User: A phenylalanine sits amid the strands of my target, a DUF4440 domain-containing protein from Alphaproteobacteria. What does a 63-residue minibinder need to cover it?

Target: MNNHDAKELLRVYEQYMACFLANDMDGINSLVTFPITYIADGQAKQLYSFPITPKEMMESKAWDTTIDVQTHVHGVNSSKGHIVSSGTRIRKDQSIIEKYTAFYAFTKTNNCWKMFAISDVILDLQVS

Starting binder: MEELKKEIQKLIEELKKLDNVWPNVIDLMESYEEIAKEEDLSEMYLEAVIYFLKAAKKQAEEQ

Folding the sequences together gives this model.
């Protein structure tokens, strides 16, 4: 019951991450319900476009890829689920840009899991 | 741990009294309440929820 829902939700999150790593905004947008609620810098926004794009991250931070991704489903039932995921963003030379933790909220409607909220709660710029 | 859960519950009660809370925030609060009954929750997750709800409360109060 919860294990099935957790595996299904994790698969959807992994699809989101794969789209992000591939710079596939159509894929990302297909996994999101708009307006999406976005929390950053202690402020909440309601947006009709996805707030974090791989293209902008590449251009502004020299982002190449994300490694050491750890993803945890913290609660899920047949229609609702919450994920916390962390990772290390790196440049092409493998130097560290930042370590982050993000929170994601999903709802399943018509047998389709979609993200409706995202929060970048912690950005860690330290080199470990 | 129990202190973080109490803070979340206080934030939820405060948000329920405000008029300008977005539907997505209400959905998150309801989801959290159901999840918290059934799961051992990490400190990181609880802090993420607190961070989210504090920002949502500030938005609703500034409307």
């Amino acid at each position: 019951m919860n294990n099935h829902d957790a595996k299904e939700l994790l698969r959807v999150y992994e699809q989101y991450m794969a789209c992000f790593l591939a710079n596939d905004m159509d894929g990302i947008n297909s996994l999101v319900t708009f307006p999406i609620t976005y929390i950053a810098d202690g402020q909440a926004k309601q947006l009709y476009s996805f707030p974090i794009t791989p293209k902008e991250m590449m251009e502004s931070k020299a982002w190449d890829t994300t490694i050491d991704v750890q993803t945890h489903v913290h609660g899920v039932n047949s229609s609702k689920g919450h994920i916390v995921s962390s990772g290390t963003r790196i440049r092409k030379d493998q130097s560290i840009i930042e370590k982050y933790t993000a929170f994601y909220a999903f709802t399943k409607t018509n047998n389709c899991w979609k993200m409706f909220a995202i929060s970048d709660v912690i950005l860690d710029l330290q080199v470990s | 741990m129990e202190e973080l859960k109490k803070e979340i519950q206080k934030l939820i009660e405060e948000l329920k009294k405000l008029d300008n809370v977005w539907p997505n925030v209400i959905d998150l609060m309801e989801s959290y309440e159901e999840i918290a009954k059934e799961e051992d929750l990490s400190e990181m997750y609880l802090e993420a929820v607190i961070y989210f709800l504090k920002a949502a409360k500030k938005q609703a109060e500034e409307q």

Model: The binder begins with its second and third helices against that sheet. All structures here are predicted, and the binding outcomes are computed from them rather than measured.

User: Binder Ile35 rests on target Gly75 and His82, while loop residue Glu39 grazes target His74. What is the predicted effect of I35V+E39F on binding?

Model: Neutral, so the start remains the running best. Valine keeps only target Gly75, and phenylalanine reaches target Met1. A small loss and gain may cancel.

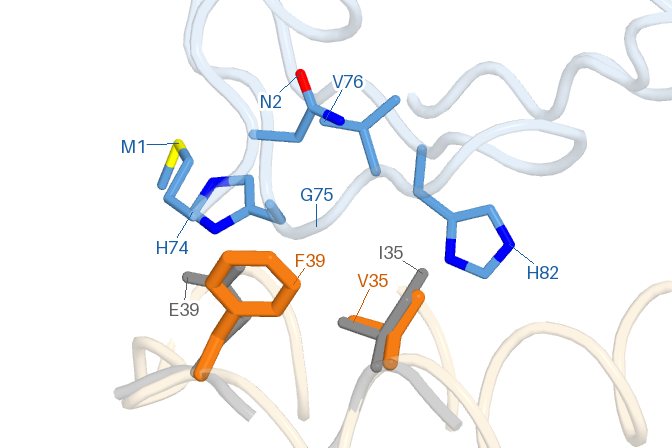
I35V+E39F near target Met1, Gly75 and His82, with old side chains gray, new ones orange and target residues blue. Here and below, any dashes link polar atoms that lie close in one sampled model; some don't hold up in repeat predictions, and the text doesn't count them.

User: In helix 3, Ala55 meets target Ile39, Gly42 and Gln43, and Ala56 brushes target Ala44. True or false: A55L+A56M is expected to favor binding.

Model: False; it is predicted to disfavor binding. Methionine reaches target Thr37, Ile39 and Ala44, but binder Asp27 and Tyr51 lose polar contacts. The added bulk may shift the binder.

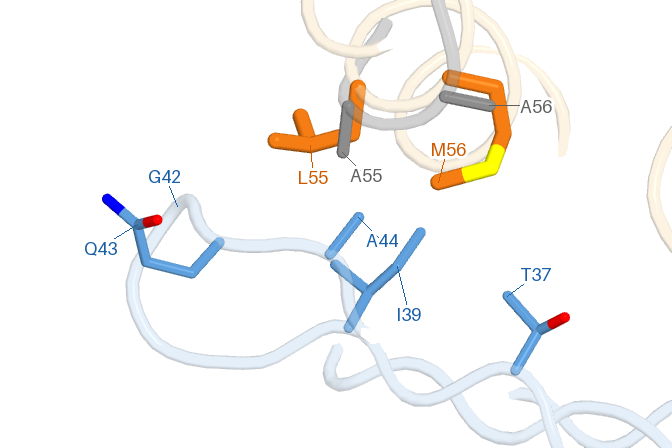
A55L+A56M beside target Thr37, Ile39, Gly42 and Ala44.

User: Also in helix 3, Tyr45 hydrogen-bonds to target His82 and touches His74, Val84 and Phe103. Binder Phe52 covers target Thr37, Ile39, Phe103, Ala117 and Ser119. Does Y45R+F52Y gain or lose affinity?

Model: It loses much predicted affinity, and no reliable placement emerges. A charge or extra hydroxyl may disrupt the aromatic packing, though neither swap is isolated.

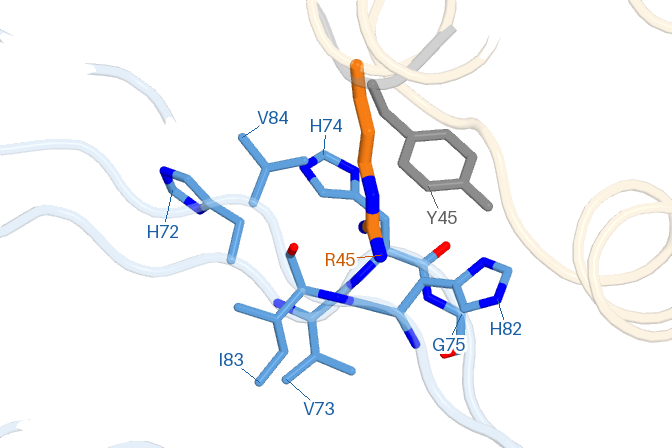
Y45R laid onto the earlier pose, near target His74, His82 and Val84.

User: Binder Tyr32 and Lys58 only skim target His82 and Gly42, respectively. Does Y32K+K58H hurt binding?

Model: Yes, predicted binding suffers badly, and the binder's position becomes uncertain. Such faint contacts don't explain the loss.

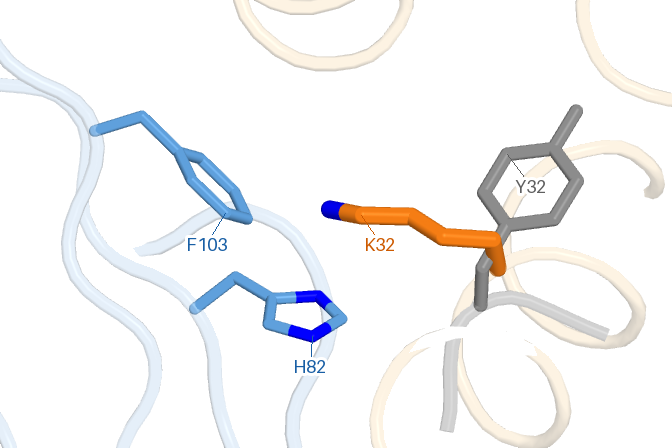
Y32K near target His82 and Phe103.

User: Y32T+E47I replaces that same tyrosine and a helix 3 glutamate with no lasting target contact. Does binding drop?

Model: No, predicted binding climbs, and this becomes the running best. Thr32 still skims target His82, while Ile47 meets target Gln126. Binder Leu28 and Ser31 also engage target His82. New packing or better seating of helix 2 could be responsible.

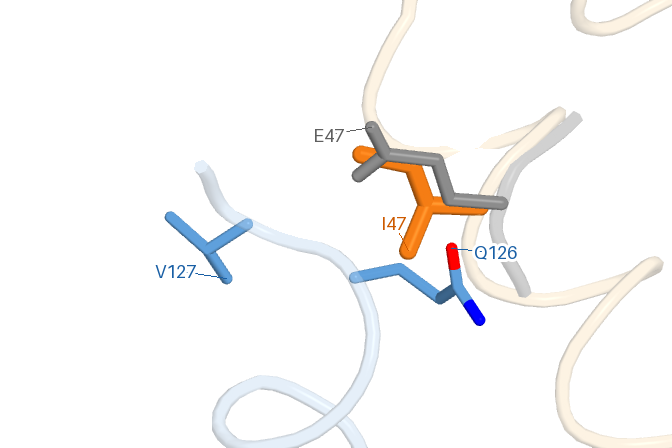
E47I beside target Gln126 and Val127.

User: In helix 2, Asn24 hydrogen-bonds to target Thr37 and the backbones of Pro35 and Phe116. Binder Ile35 still meets target Gly75 and His82. Would N24M+I35Q bind worse or better?

Model: Far worse, as modelled. Methionine touches target Thr37 and Phe116 without those hydrogen bonds, and glutamine loses target His82. Either loss may loosen the helix.

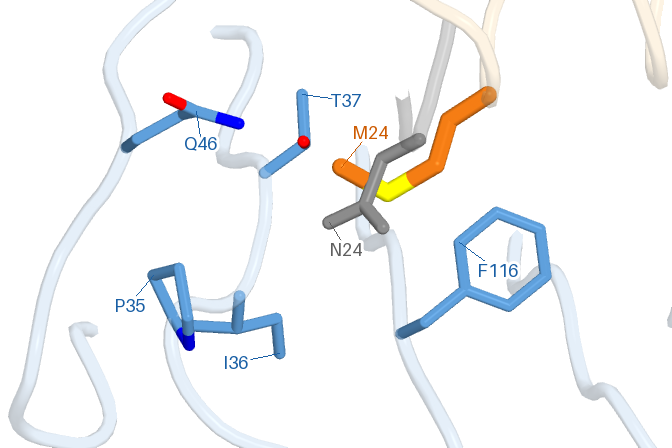
N24M near target Pro35, Thr37 and Phe116.

User: On that helix, Asp27 currently leans on target Phe116, and Glu34 hydrogen-bonds to target Asn77. What is the effect of D27S+E34D?

Model: Neutral in the prediction, so it isn't kept. Serine retains target Phe116, while the shorter Asp34 has no steady contact, suggesting that hydrogen bond is dispensable.

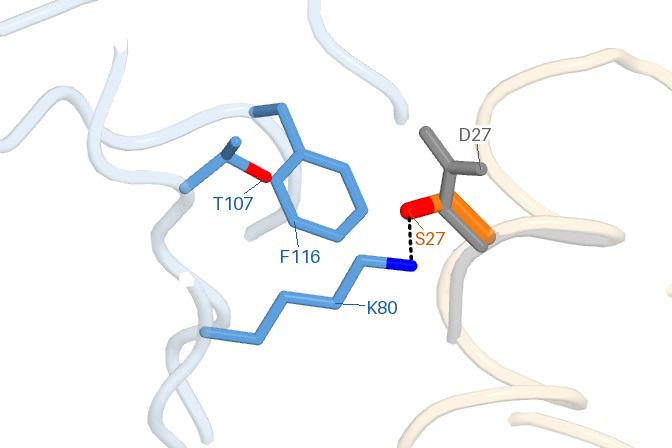
D27S near target Lys80, Thr107 and Phe116.

User: Binder Ala48 sits against target Phe103, and binder Ile35 against target Gly75 and His82. True or false: I35L+A48I would favor binding.

Model: False; predicted binding is much weaker. Leucine adds target Val76 and Gly81, and isoleucine adds target Val84, but binder Leu28 and Tyr51 each lose a contact. The new shapes may wedge the helices out of position.

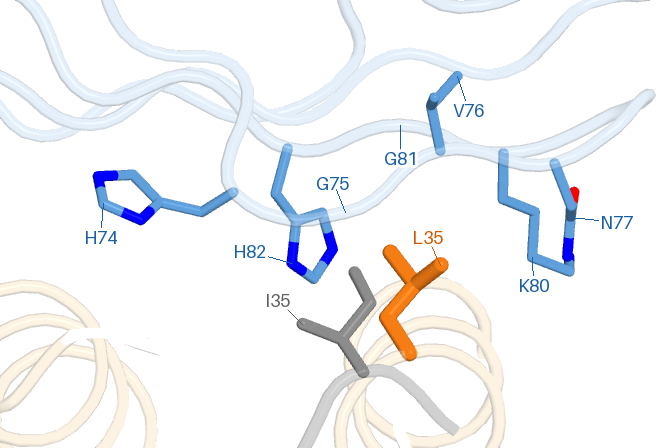
I35L beside target Gly75, Val76, Gly81 and His82.

User: The binder's loop residue Trp22 lies across target Thr37 and Ala44 through Gln46. Binder Ser31 touches target Lys80 and hydrogen-bonds to His82. Does W22D+S31M gain or lose affinity?

Model: Neither; predicted affinity is conserved, and the running best stays. Aspartate hydrogen-bonds to target Thr37 and Gln46, while methionine spreads over target Gly75, Val76, Lys80 and His82. Packing and polar contacts may trade evenly.

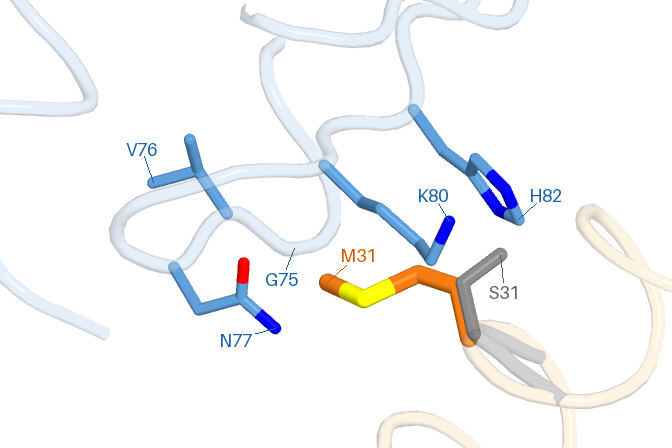
S31M near target Gly75, Val76, Lys80 and His82.

User: Leu28 in helix 2 contacts target His82 and Phe103, and Gln59 in helix 3 contacts target Ala44. Does L28I+Q59K hurt binding?

Model: No, it greatly helps predicted binding and becomes the running best. Ile28 settles against target Phe103, Ala105 and Phe116, while Lys59 keeps target Ala44. Isoleucine branches closer to the backbone and may fit this hydrophobic patch better, though the lysine could contribute too.

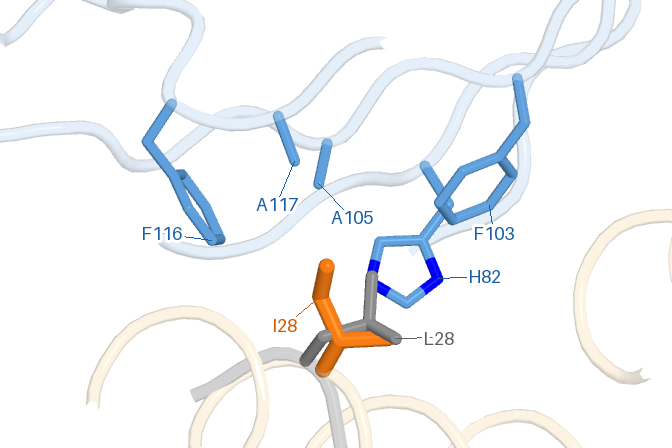
L28I near target His82, Phe103, Ala105 and Phe116.

User: Binder Leu41 grazes target His74. Binder Tyr51 lies among target Ile39, Val121 and Ile122, hydrogen-bonding to Asp120 and the Asp41 and Gly42 backbones. Does binding drop with L41M+Y51W?

Model: Yes, predicted binding drops. Met41 makes no lasting contact. Tryptophan still bonds to target Asp120 and reaches Leu125, but loses the bonds to Asp41 and Gly42, plausibly for lack of tyrosine's hydroxyl.

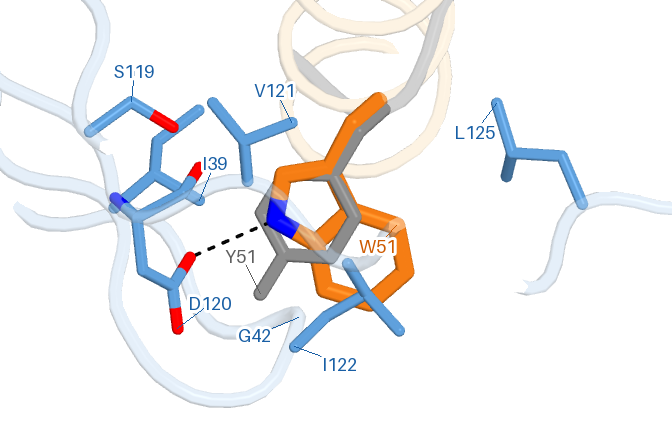
Y51W among target Gly42, Asp120, Ile122 and Leu125.

User: Binder Ser31 now only brushes target Val76, Lys80 and His82, while binder Tyr45 holds target His74, His82 and Val84. Would S31H+Y45R bind worse or better?

Model: Far worse, by prediction, and in a different pose. Histidine meets target Asp24 and Asp26, and arginine meets target Leu21 and Trp63 through Thr65. Losing the tyrosine may undo the original seating.

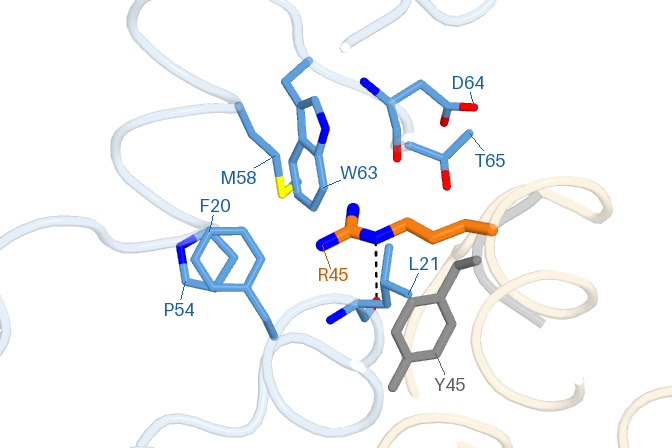
Y45R with the old binder laid onto the new pose, near target Leu21, Trp63 and Asp64.

User: Y45K+F52L replaces that tyrosine and the binder ring covering target Ile39 and Phe103. What is its effect?

Model: Strongly negative for predicted binding, with no dependable pose. Every variant putting a positive charge at binder position 45 fares badly, suggesting a preference for the ring, but each carries a second swap.

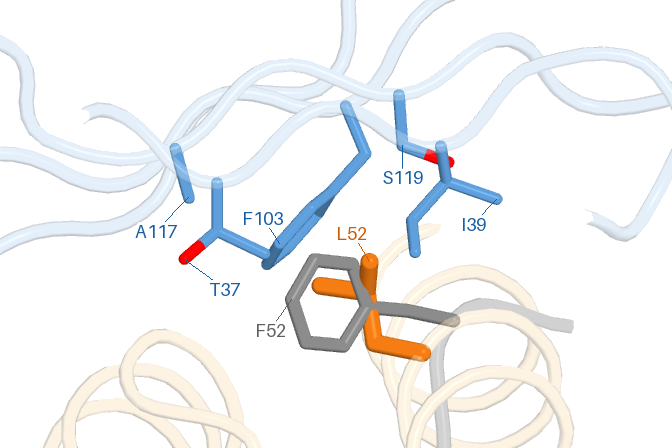
F52L laid onto the earlier pose, near target Thr37, Ile39 and Phe103.

User: Binder Asn24 retains its bonds to target Pro35, Thr37 and Phe116, and binder Ala55 touches target Ile39 and Gly42. True or false: N24T+A55F would favor binding.

Model: False; predicted binding is about the same, and the variant isn't kept. Threonine loses the backbone bonds but keeps the one to target Thr37, which may suffice. Phenylalanine touches the same residues as alanine.

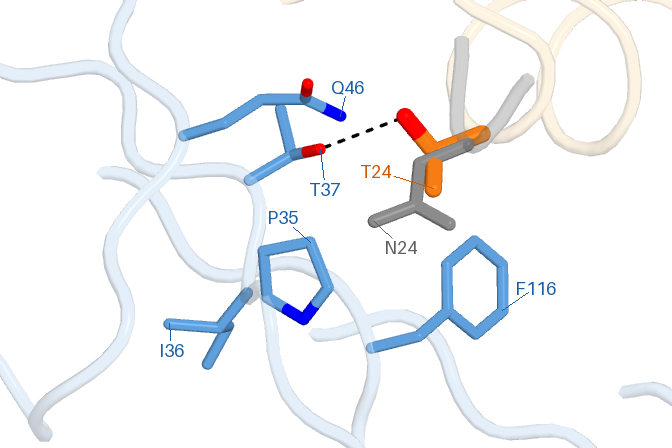
N24T near target Pro35, Thr37 and Phe116.

User: Binder Asp27 now forms a salt bridge with target Lys80 and touches Phe116. Does D27G+A55F, with the same alanine swap, gain or lose affinity?

Model: It loses a great deal of predicted affinity. Glycine scarcely reaches target Lys80, while Phe55 again meets target Ile39 and Gly42. Since A55F is tolerated alongside N24T, suspicion falls on glycine, which removes side-chain contacts and can destabilize a helix.

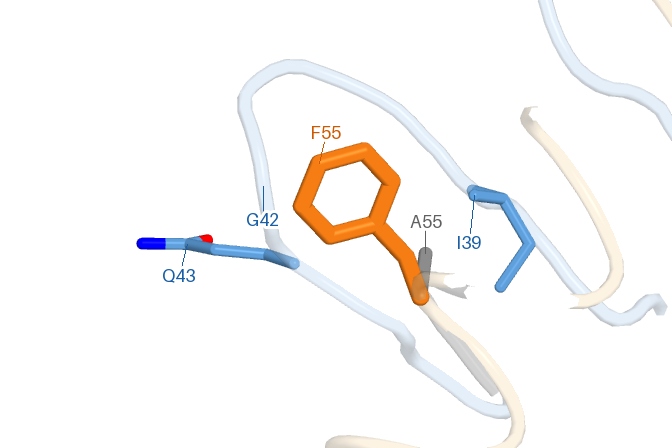
A55F beside target Ile39, Gly42 and Gln43.

User: D27N+K59I changes that same aspartate and the binder lysine resting on target Ala44. Does it hurt binding?

Model: Yes, predicted binding falls sharply. Asparagine keeps target Phe116 but loses Lys80, which pairs with binder Glu30 instead. Isoleucine keeps target Ala44. Either lost charge might matter; the tolerated D27S swap comes in a design already lacking that salt bridge.

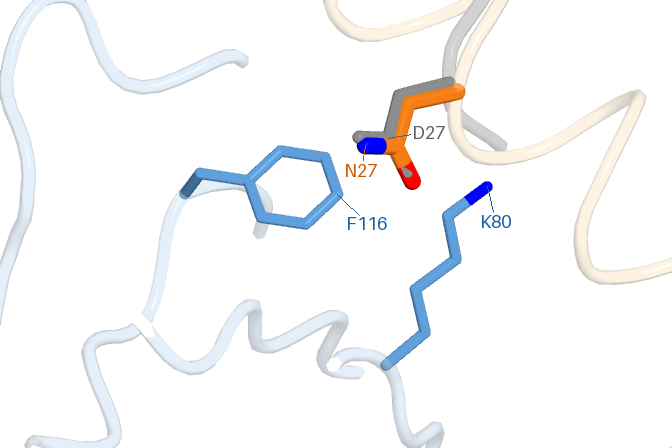
D27N near target Lys80 and Phe116.

User: Which design is best overall?

Model: The one carrying Y32T+E47I and L28I+Q59K, with a confidently modelled interface and far better predicted binding than the start: MEELKKEIQKLIEELKKLDNVWPNVIDIMESTEEIAKEEDLSEMYLIAVIYFLKAAKKKAEEQ

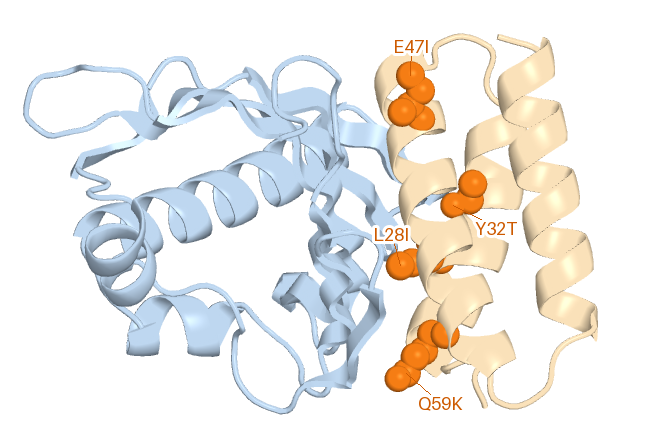
The final complex, with the target pale blue, the binder pale orange and side chains differing from the start as orange spheres.

User: What does this target want from a binder?

Model: The predictions favor a closely fitted hydrophobic center, with binder Ile28, a small Ala48 and Phe52 around target Phe103. On either side they favor tyrosines that both pack and hydrogen-bond: binder Tyr45 at target His82, and binder Tyr51 between the target's Asp41 loop and Asp120.

Helix 2 appears to want a small hydrogen-bonding residue at 24, isoleucine or valine at 35, and aspartate at 27 when it can reach target Lys80. Binder Thr32, Ile47 and Lys59 belong to the favored pairs, though their individual shares, like that of Ile28, are unresolved. Binder positions 22, 34 and 39 look more forgiving.

Allowing for the paired swaps, the predictions argue against positive charge at binder position 45, methionine at 24, glycine at 27, tryptophan at 51, replacing Phe52, and added bulk at 48 or at 55 and 56 together. They favor side chains that fit without disturbing their neighbors over ones that merely touch more of the target.